# Fitting a minibinder to an arsenate reductase family protein

How do you hold on to a surface where greasy side chains lie among acids and exposed backbone? Covering a leucine is usually rewarding, but covering a charge or a polar group means replacing the water around it. Our target, an arsenate reductase family protein from Bacillota, poses both problems at once.

Here is the target: MKTLFICYPKCSTCQKAKKHLIEAAVEFEEQHIVNSTPTSEQLKKYHEMSGLPLKRLFNTSGNSYKALNLKDKFDSLSDQEAYDLLASDGMLIKRPILVLENQVFFGYNKDQWPQ

And here is the 94-residue minibinder we start from: MKKKKKKKKKKKKLDEVFEEIERLNRIFRERHPKNAEQFAEFERRLEEIREKGSRLFALAALLGFRYRLEDAGFEDPPEFQRVARRLEELIESQ

Computed backbone of the complex, before any changes:
């Protein structure tokens, strides 16, 4: 199964993460997080594979999170509503996403990613 | 009694905001062949988002559309600003 790297190409963190994968000789497919935002169903699957708390899927420091006033509304969201919101605005998603066979990472983690 | 009529009127206005986002997305798709696939993908996404039907999701759809426009090279078009203002007015009427 081929590794999937979901990113915003103009984001400096994503550029750094892509360099990491290339230097580690990891073969991957690239998916644009804005033009080809993961679906709600895919986000549910990735969330389960990440083992993270739901809030960690969100770019909580980003302008979309602030504009939606999610600081005040997050706790009232069902899981399904959260996935639907993330699928509606790709800039709301914590990026990059690295999808491996049995594990998914949200955000770049130099120490935990394939070396 | 009057609460039902007010709620129906606000739902109708929210539907109009979604229709305007959909219309603008089609205009950009038709006028910009280089980016047509990107806007066609968003058209399907908008159908799903509209089914949720809330002001939160309308705002999320608007923000998602703005970023798709920016990625395609269109920074804050006036047509987008008008739709954004209408949604803001609808939210504030609560």
């Amino acid at each position: 199964m081929k590794t999937l790297f979901i990113c915003y190409p103009k984001c400096s963190t994503c550029q750094k993460a892509k360099k990491h994968l290339i230097e580690a000789a990891v073969e991957f497919e690239e998916q644009h997080i804005v033009n080809s935002t993961p679906t709600s169903e895919q986000l549910k699957k990735y969330h389960e594979m990440s083992g993270l708390p739901l809030k960690r899927l969100f770019n909580t420091s980003g302008n979309s999170y602030k504009a939606l006033n999610l600081k005040d509304k997050f706790d009232s969201l069902s899981d399904q509503e959260a996935y639907d919101l993330l699928a509606s605005d790709g800039m709301l998603i914590k990026r990059p996403i690295l999808v491996l066979e049995n594990q998914v990472f949200f955000g770049y983690n130099k120490d935990q990613w394939p070396q | 009694m009057k609460k039902k009529k007010k709620k129906k009127k606000k739902k109708k206005k929210l539907d109009e905001v979604f229709e305007e986002i959909e219309r603008l997305n089609r205009i950009f798709r038709e006028r910009h062949p280089k980016n047509a696939e990107q806007f066609a993908e968003f058209e399907r996404r908008l159908e799903e988002i509209r089914e949720k039907g809330s002001r939160l999701f309308a705002l999320a759809a608007l923000l998602g559309f703005r970023y798709r426009l920016e990625d395609a090279g269109f920074e804050d078009p006036p047509e987008f600003q008008r739709v954004a203002r209408r949604l803001e007015e609808l939210i504030e009427s609560q």

Every structure and every effect on binding you will meet is a computer prediction, with no measurement behind it.

The binder uses its helices 2 and 3. Helix 2 runs from the target's N35 loop to its D84 and S88. Helix 3 crosses the target's L68 and L85 and reaches D89, M91 and H32. Mutations are always in the binder, and each candidate is built on the best design so far and compared with it.

## Helix 3 and the target's leucines

We begin with A60Y and L63S. The binder's A60 rests on the target's L68, and L63 covers A67 and L68. The pair leaves the predicted hold on the target far looser. No reliable bound arrangement emerges, so we have no new contacts to inspect. Tyrosine may be too bulky, or serine may uncover a hydrophobic patch, or both. We keep the starting design.

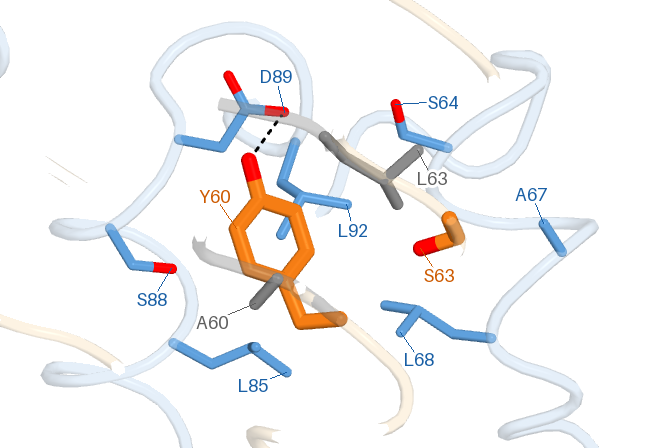
A60Y and L63S near the target's A67, L68 and L85, with old side chains in gray, new ones in orange and target residues in blue. The close-ups each come from a single predicted structure, whose polar contacts are dashed; a bond that most other predictions lack is treated as absent in the text.

Next come L56K and L59I. Both leucines touch the target's L68, and L56 also touches L85. Predicted affinity probably stays level, so we keep neither. I59 still meets L68, while K56 lies against L77 and L85 and forms a salt bridge with E81. That gain may offset losses nearby, since the binder's A60 and L63 slip off L68 and its F57 leaves E81.

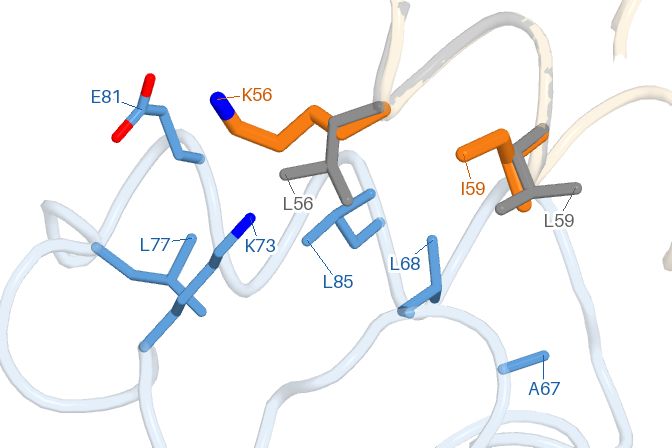
L56K and L59I beside the target's L68, L77, E81 and L85.

## Helix 2, from the N35 loop to D84

Q38G removes a side chain that leans on the target's N35. The computed verdict is weaker binding, and we set it aside. Glycine hardly reaches N35, and its flexibility may also unsettle the helix.

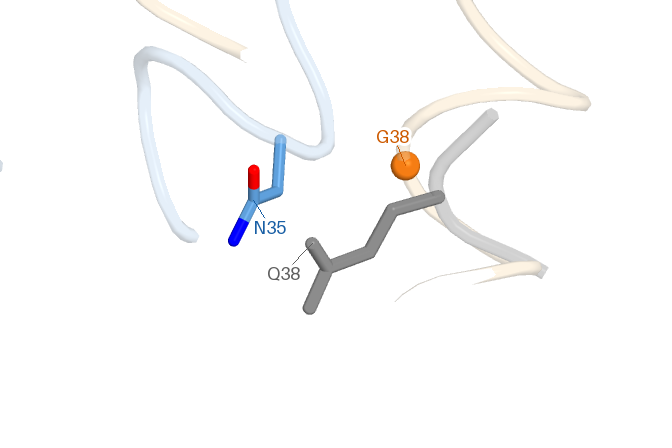
Q38G next to the target's N35.

Now take R44Q with K52L. R44 has no lasting contact with the target, whereas K52 lies against the target's D84 and forms a salt bridge with it. With these mutations, the modelled binder plausibly binds worse, and we drop them. Q44 stays out of contact, and L52 touches D84 but cannot pair with its charge. The lost salt bridge is the natural suspect, though we have changed two things.

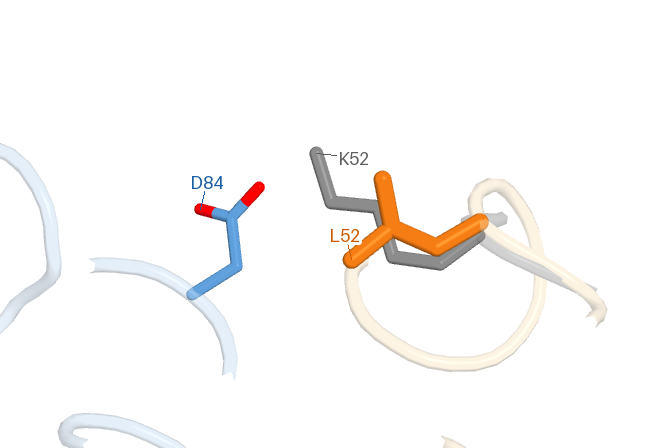
K52L facing the target's D84.

The next candidate combines Q38R and F57Q. Q38 touches the target's N35, and the ring of F57 spreads over E81, D84 and L85. The predicted grip loosens, so the starting design stands. R38 keeps the N35 contact. Q57 touches D84 and hydrogen-bonds to S88, but abandons E81 and L85, and the binder's R45 loses its bond to the backbone of P38. A new hydrogen bond may be poor payment for an aromatic surface, although R38 could share the blame.

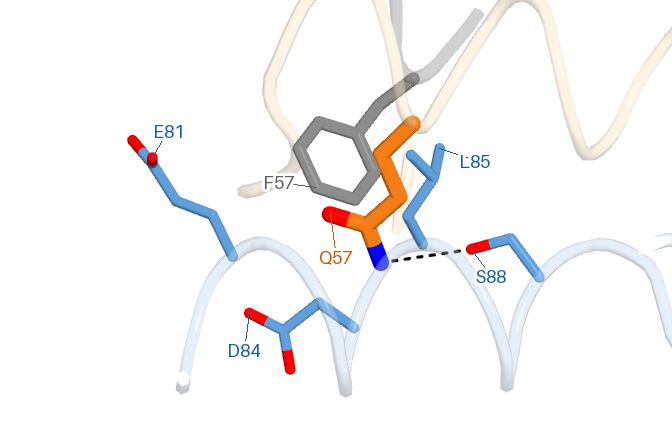
F57Q among the target's E81, D84, L85 and S88.

What about E41Q with L59M? E41 only grazes the target's N35, and L59 sits against L68. Together they leave the modelled hold looser, and neither is retained. Q41 brushes N35 and S36, M59 still meets L68, and the binder's R45 shifts its packing from T37 to A87. These small changes do not clearly explain the loss.

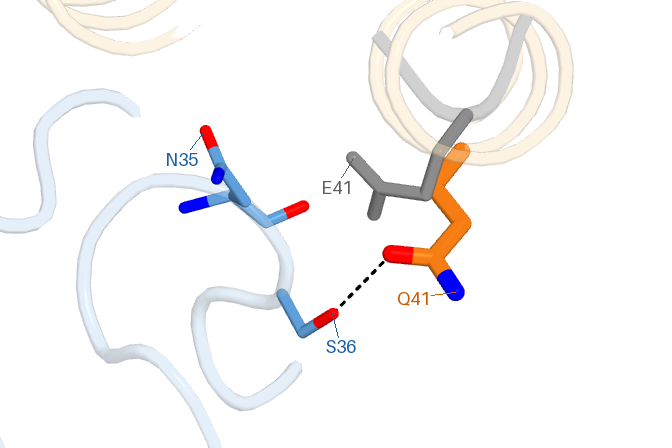
E41Q near the target's N35 and S36.

R45Q changes an arginine that lies along the target's T37 and hydrogen-bonds to the backbone of T37, P38 and A87. Expected affinity probably sinks, so arginine stays. The shorter glutamine only skims those residues. Perhaps it places a polar group at the interface without finding it a partner.

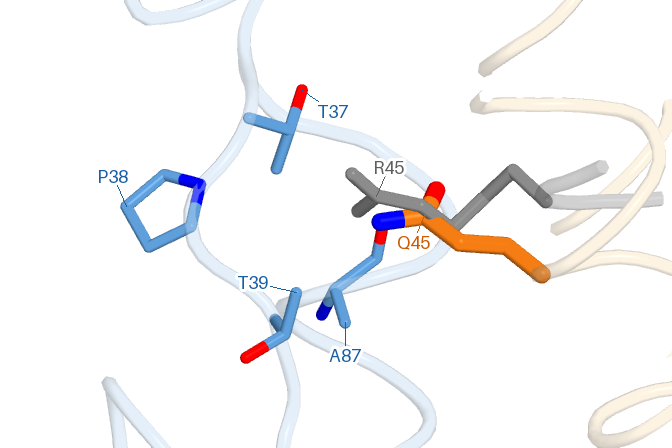
R45Q beside the target's T37, P38, T39 and A87.

## Helix 3 and the loops at D89 and V34

We turn to L56I and Y67H. L56 touches the target's L68 and L85, and Y67 rests against D89 and M91. The prediction here is stronger binding, and this becomes the best design so far. I56 keeps only L85. H67 stays against M91 and now hydrogen-bonds to D89. Giving that acid a partner is an attractive explanation, but we cannot separate it from the effect of isoleucine.

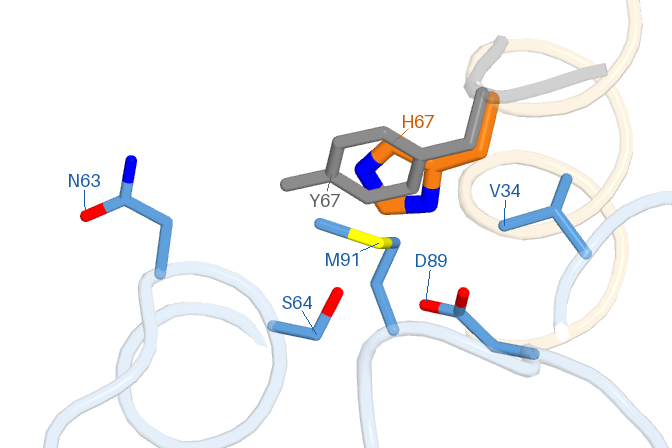
Y67H near the target's S64, D89 and M91.

On that background we try D71A. The aspartate hydrogen-bonds to the target's H32 and N35. With alanine in place, the modelled binder plausibly binds better, and we carry it forward alongside L56I and Y67H. A71 gives up those bonds and nestles against V34. Why would that help? Pulling a carboxylate out of water is expensive, and its bonds may not have repaid the cost. A methyl group against valine pays no such price, and alanine suits a helix.

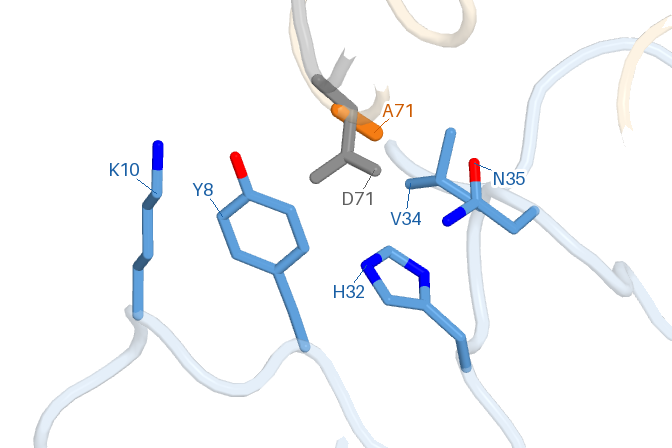
D71A beside the target's H32, V34 and N35.

One position along, A72L enlarges a residue that just brushes the target's N35. The computed grip loosens, so A72 stays. Leucine does settle against N35, but the binder's Q38 loses its own contact there. We seem to have displaced a polar neighbor with a less suitable greasy one.

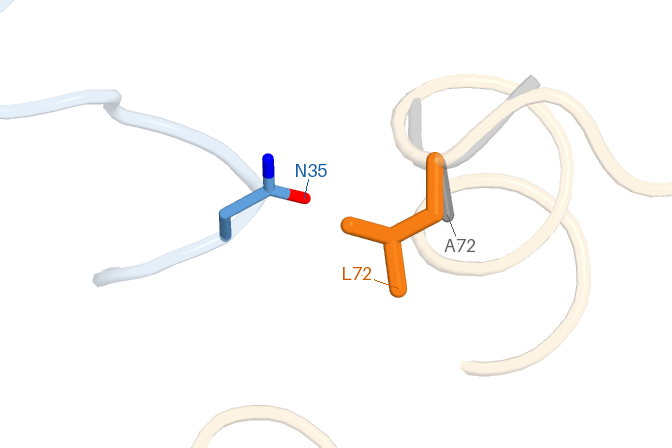
A72L next to the target's N35.

A71G takes away the methyl group resting on the target's V34. It leaves the predicted hold looser, and we keep alanine. Glycine loses V34 and only grazes N35. Alanine's advantage therefore probably goes beyond removing a charge, and includes packing, helix stability or both.

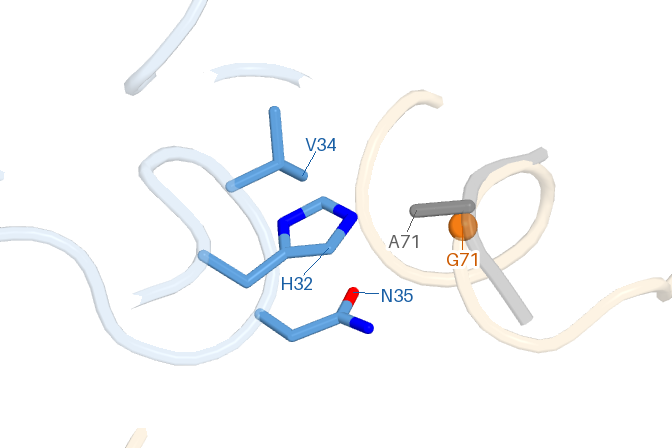
A71G near the target's H32, V34 and N35.

## The acidic edge and the middle of the site

Consider E48V with K52R. E48 makes no steady contact, and K52 forms its salt bridge with the target's D84. Modelled affinity probably stays where it was, so we adopt neither. V48 brushes D84, while R52 forms salt bridges with both D84 and E81. Either positive side chain seems to serve, and the additional pairing may be worth little if water competes for it.

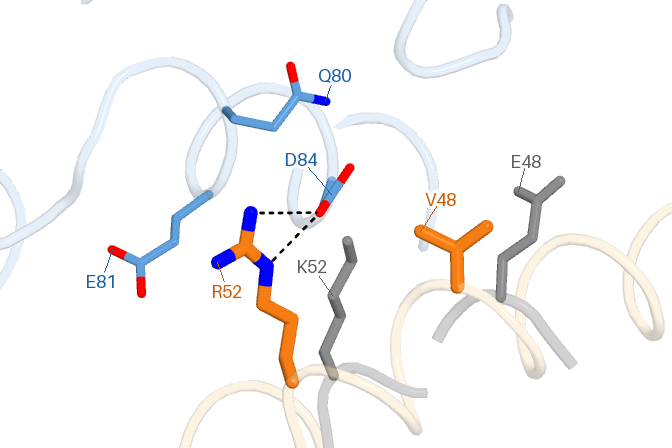
K52R and E48V facing the target's Q80, E81 and D84.

Now we try A60H and L63T. In the best design so far, A60 lightly touches the target's L68, L85, S88 and D89, and L63 covers A67 and L68. The computed call is much weaker binding, and the pair is discarded. Yet H60 contacts L68, L85, D89 and L92, and both new residues hydrogen-bond to D89. As in the first candidate, we have enlarged position 60 and made 63 polar. Crowding and lost hydrophobic cover could each outweigh the new bonds.

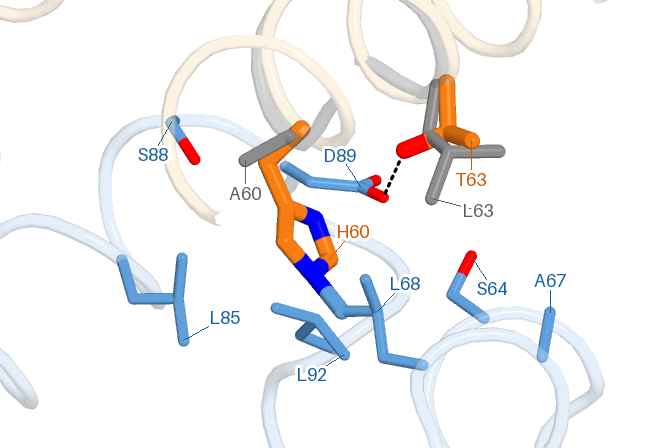
A60H and L63T among the target's A67, L68, L85, D89 and L92.

## Along helix 2 toward S88

Q38M replaces the glutamine lying against the target's N35. The modelled binder plausibly binds about the same, and we stay with glutamine. Methionine preserves the contact, amid some reshuffling elsewhere. Set beside glycine, this suggests that having a side chain here matters more than having an amide.

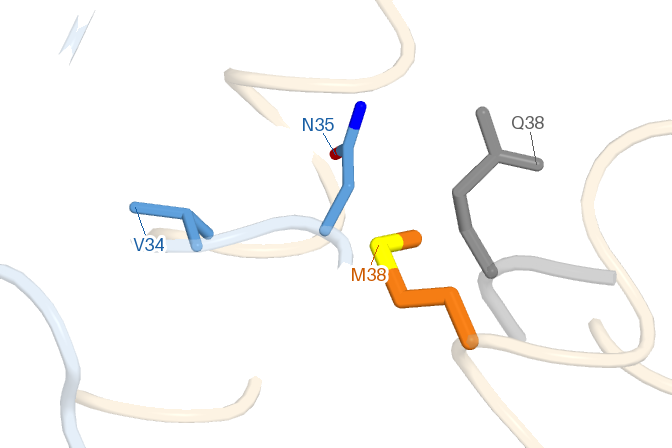
Q38M beside the target's V34 and N35.

R45A removes the arginine that bonds to the target's backbone at T37, P38 and A87 and touches T37 and T39. The predicted grip neither tightens nor loosens, and we keep R45. Alanine merely brushes A87, while the binder's I49 shifts toward D84 and its K52 toward E81. So those backbone bonds appear dispensable here. Alanine may avoid glutamine's unpartnered polar group, but the two were tried on different backgrounds, and the contacts do not settle it.

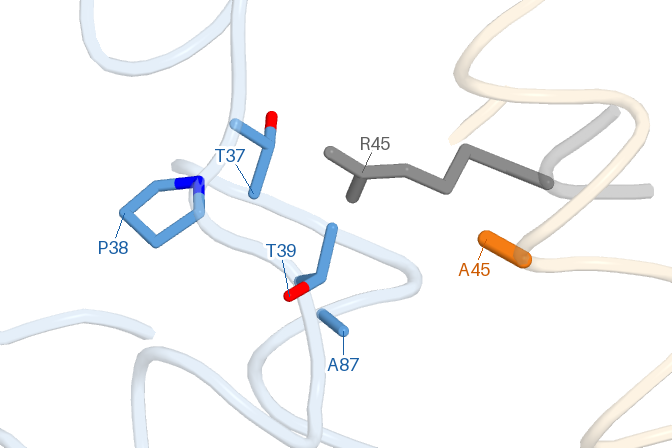
R45A near the target's T37, P38, T39 and A87.

Next we pair K52T with A60S. K52 bridges to the target's D84, and A60 sits lightly by L68, L85, S88 and D89. The mutations leave the expected hold looser and are not kept. S60 touches L68 and hydrogen-bonds to S88, but T52 loses steady contact altogether. As with K52L, the missing positive charge is a plausible cause, though serine may contribute.

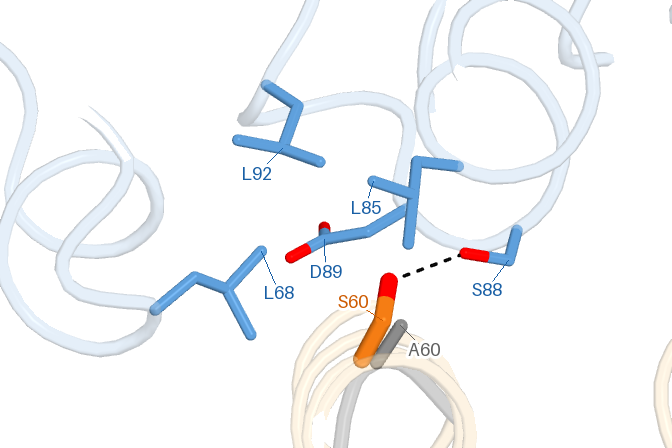
A60S among the target's L68, L85, S88, D89 and L92.

E48V appears again, now with I49L. E48 has no regular partner, and I49 rests on the target's S88. Predicted affinity probably stays level, so the best design so far stands. V48 touches D84, and L49 keeps S88, suggesting that either branched hydrophobic residue fits there.

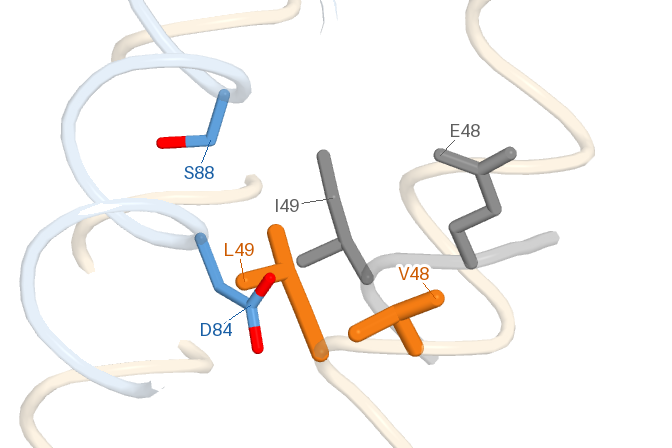
I49L and E48V facing the target's D84 and S88.

I49Q puts an amide in place of that isoleucine on the target's S88. The computed assessment is weaker binding, and isoleucine stays. Q49 both touches S88 and hydrogen-bonds to it. Presumably that bond does not repay the cost of taking glutamine out of water.

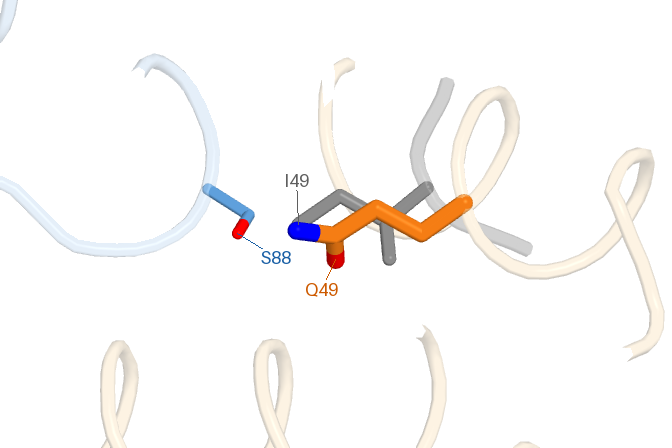
I49Q against the target's S88.

## What this surface asks for

The best design overall carries L56I, Y67H and D71A, and is predicted to bind better than the start, with a confidently modelled interface.

Its sequence is: MKKKKKKKKKKKKLDEVFEEIERLNRIFRERHPKNAEQFAEFERRLEEIREKGSRIFALAALLGFRHRLEAAGFEDPPEFQRVARRLEELIESQ

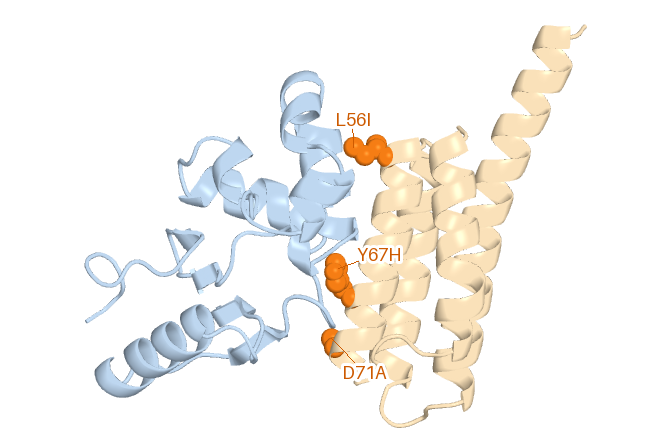
The final complex, with the target in pale blue, the binder in pale orange and side chains that differ from the start as orange spheres.

The predictions favor hydrophobic cover from the binder's I56, F57, L59 and L63 across the target's L85, L68 and A67, with a small residue at 60. Much of that rests on paired mutations, and position 56 also tolerates lysine alongside L59I. Around this center, they favor a positive charge at 52 facing D84 and, as part of a pair with I56, histidine at 67 facing D89.

The single mutations give the clearest evidence. They favor alanine at 71 against V34, alanine over leucine at 72, isoleucine over glutamine at 49, and glutamine or methionine at 38. At 45, arginine and alanine do comparably, while glutamine does less well.

Above all, the predictions argue against combining bulk at 60 with a polar residue at 63. They also discourage glycine at 38 or 71, and adding a hydrogen bond at the expense of hydrophobic packing.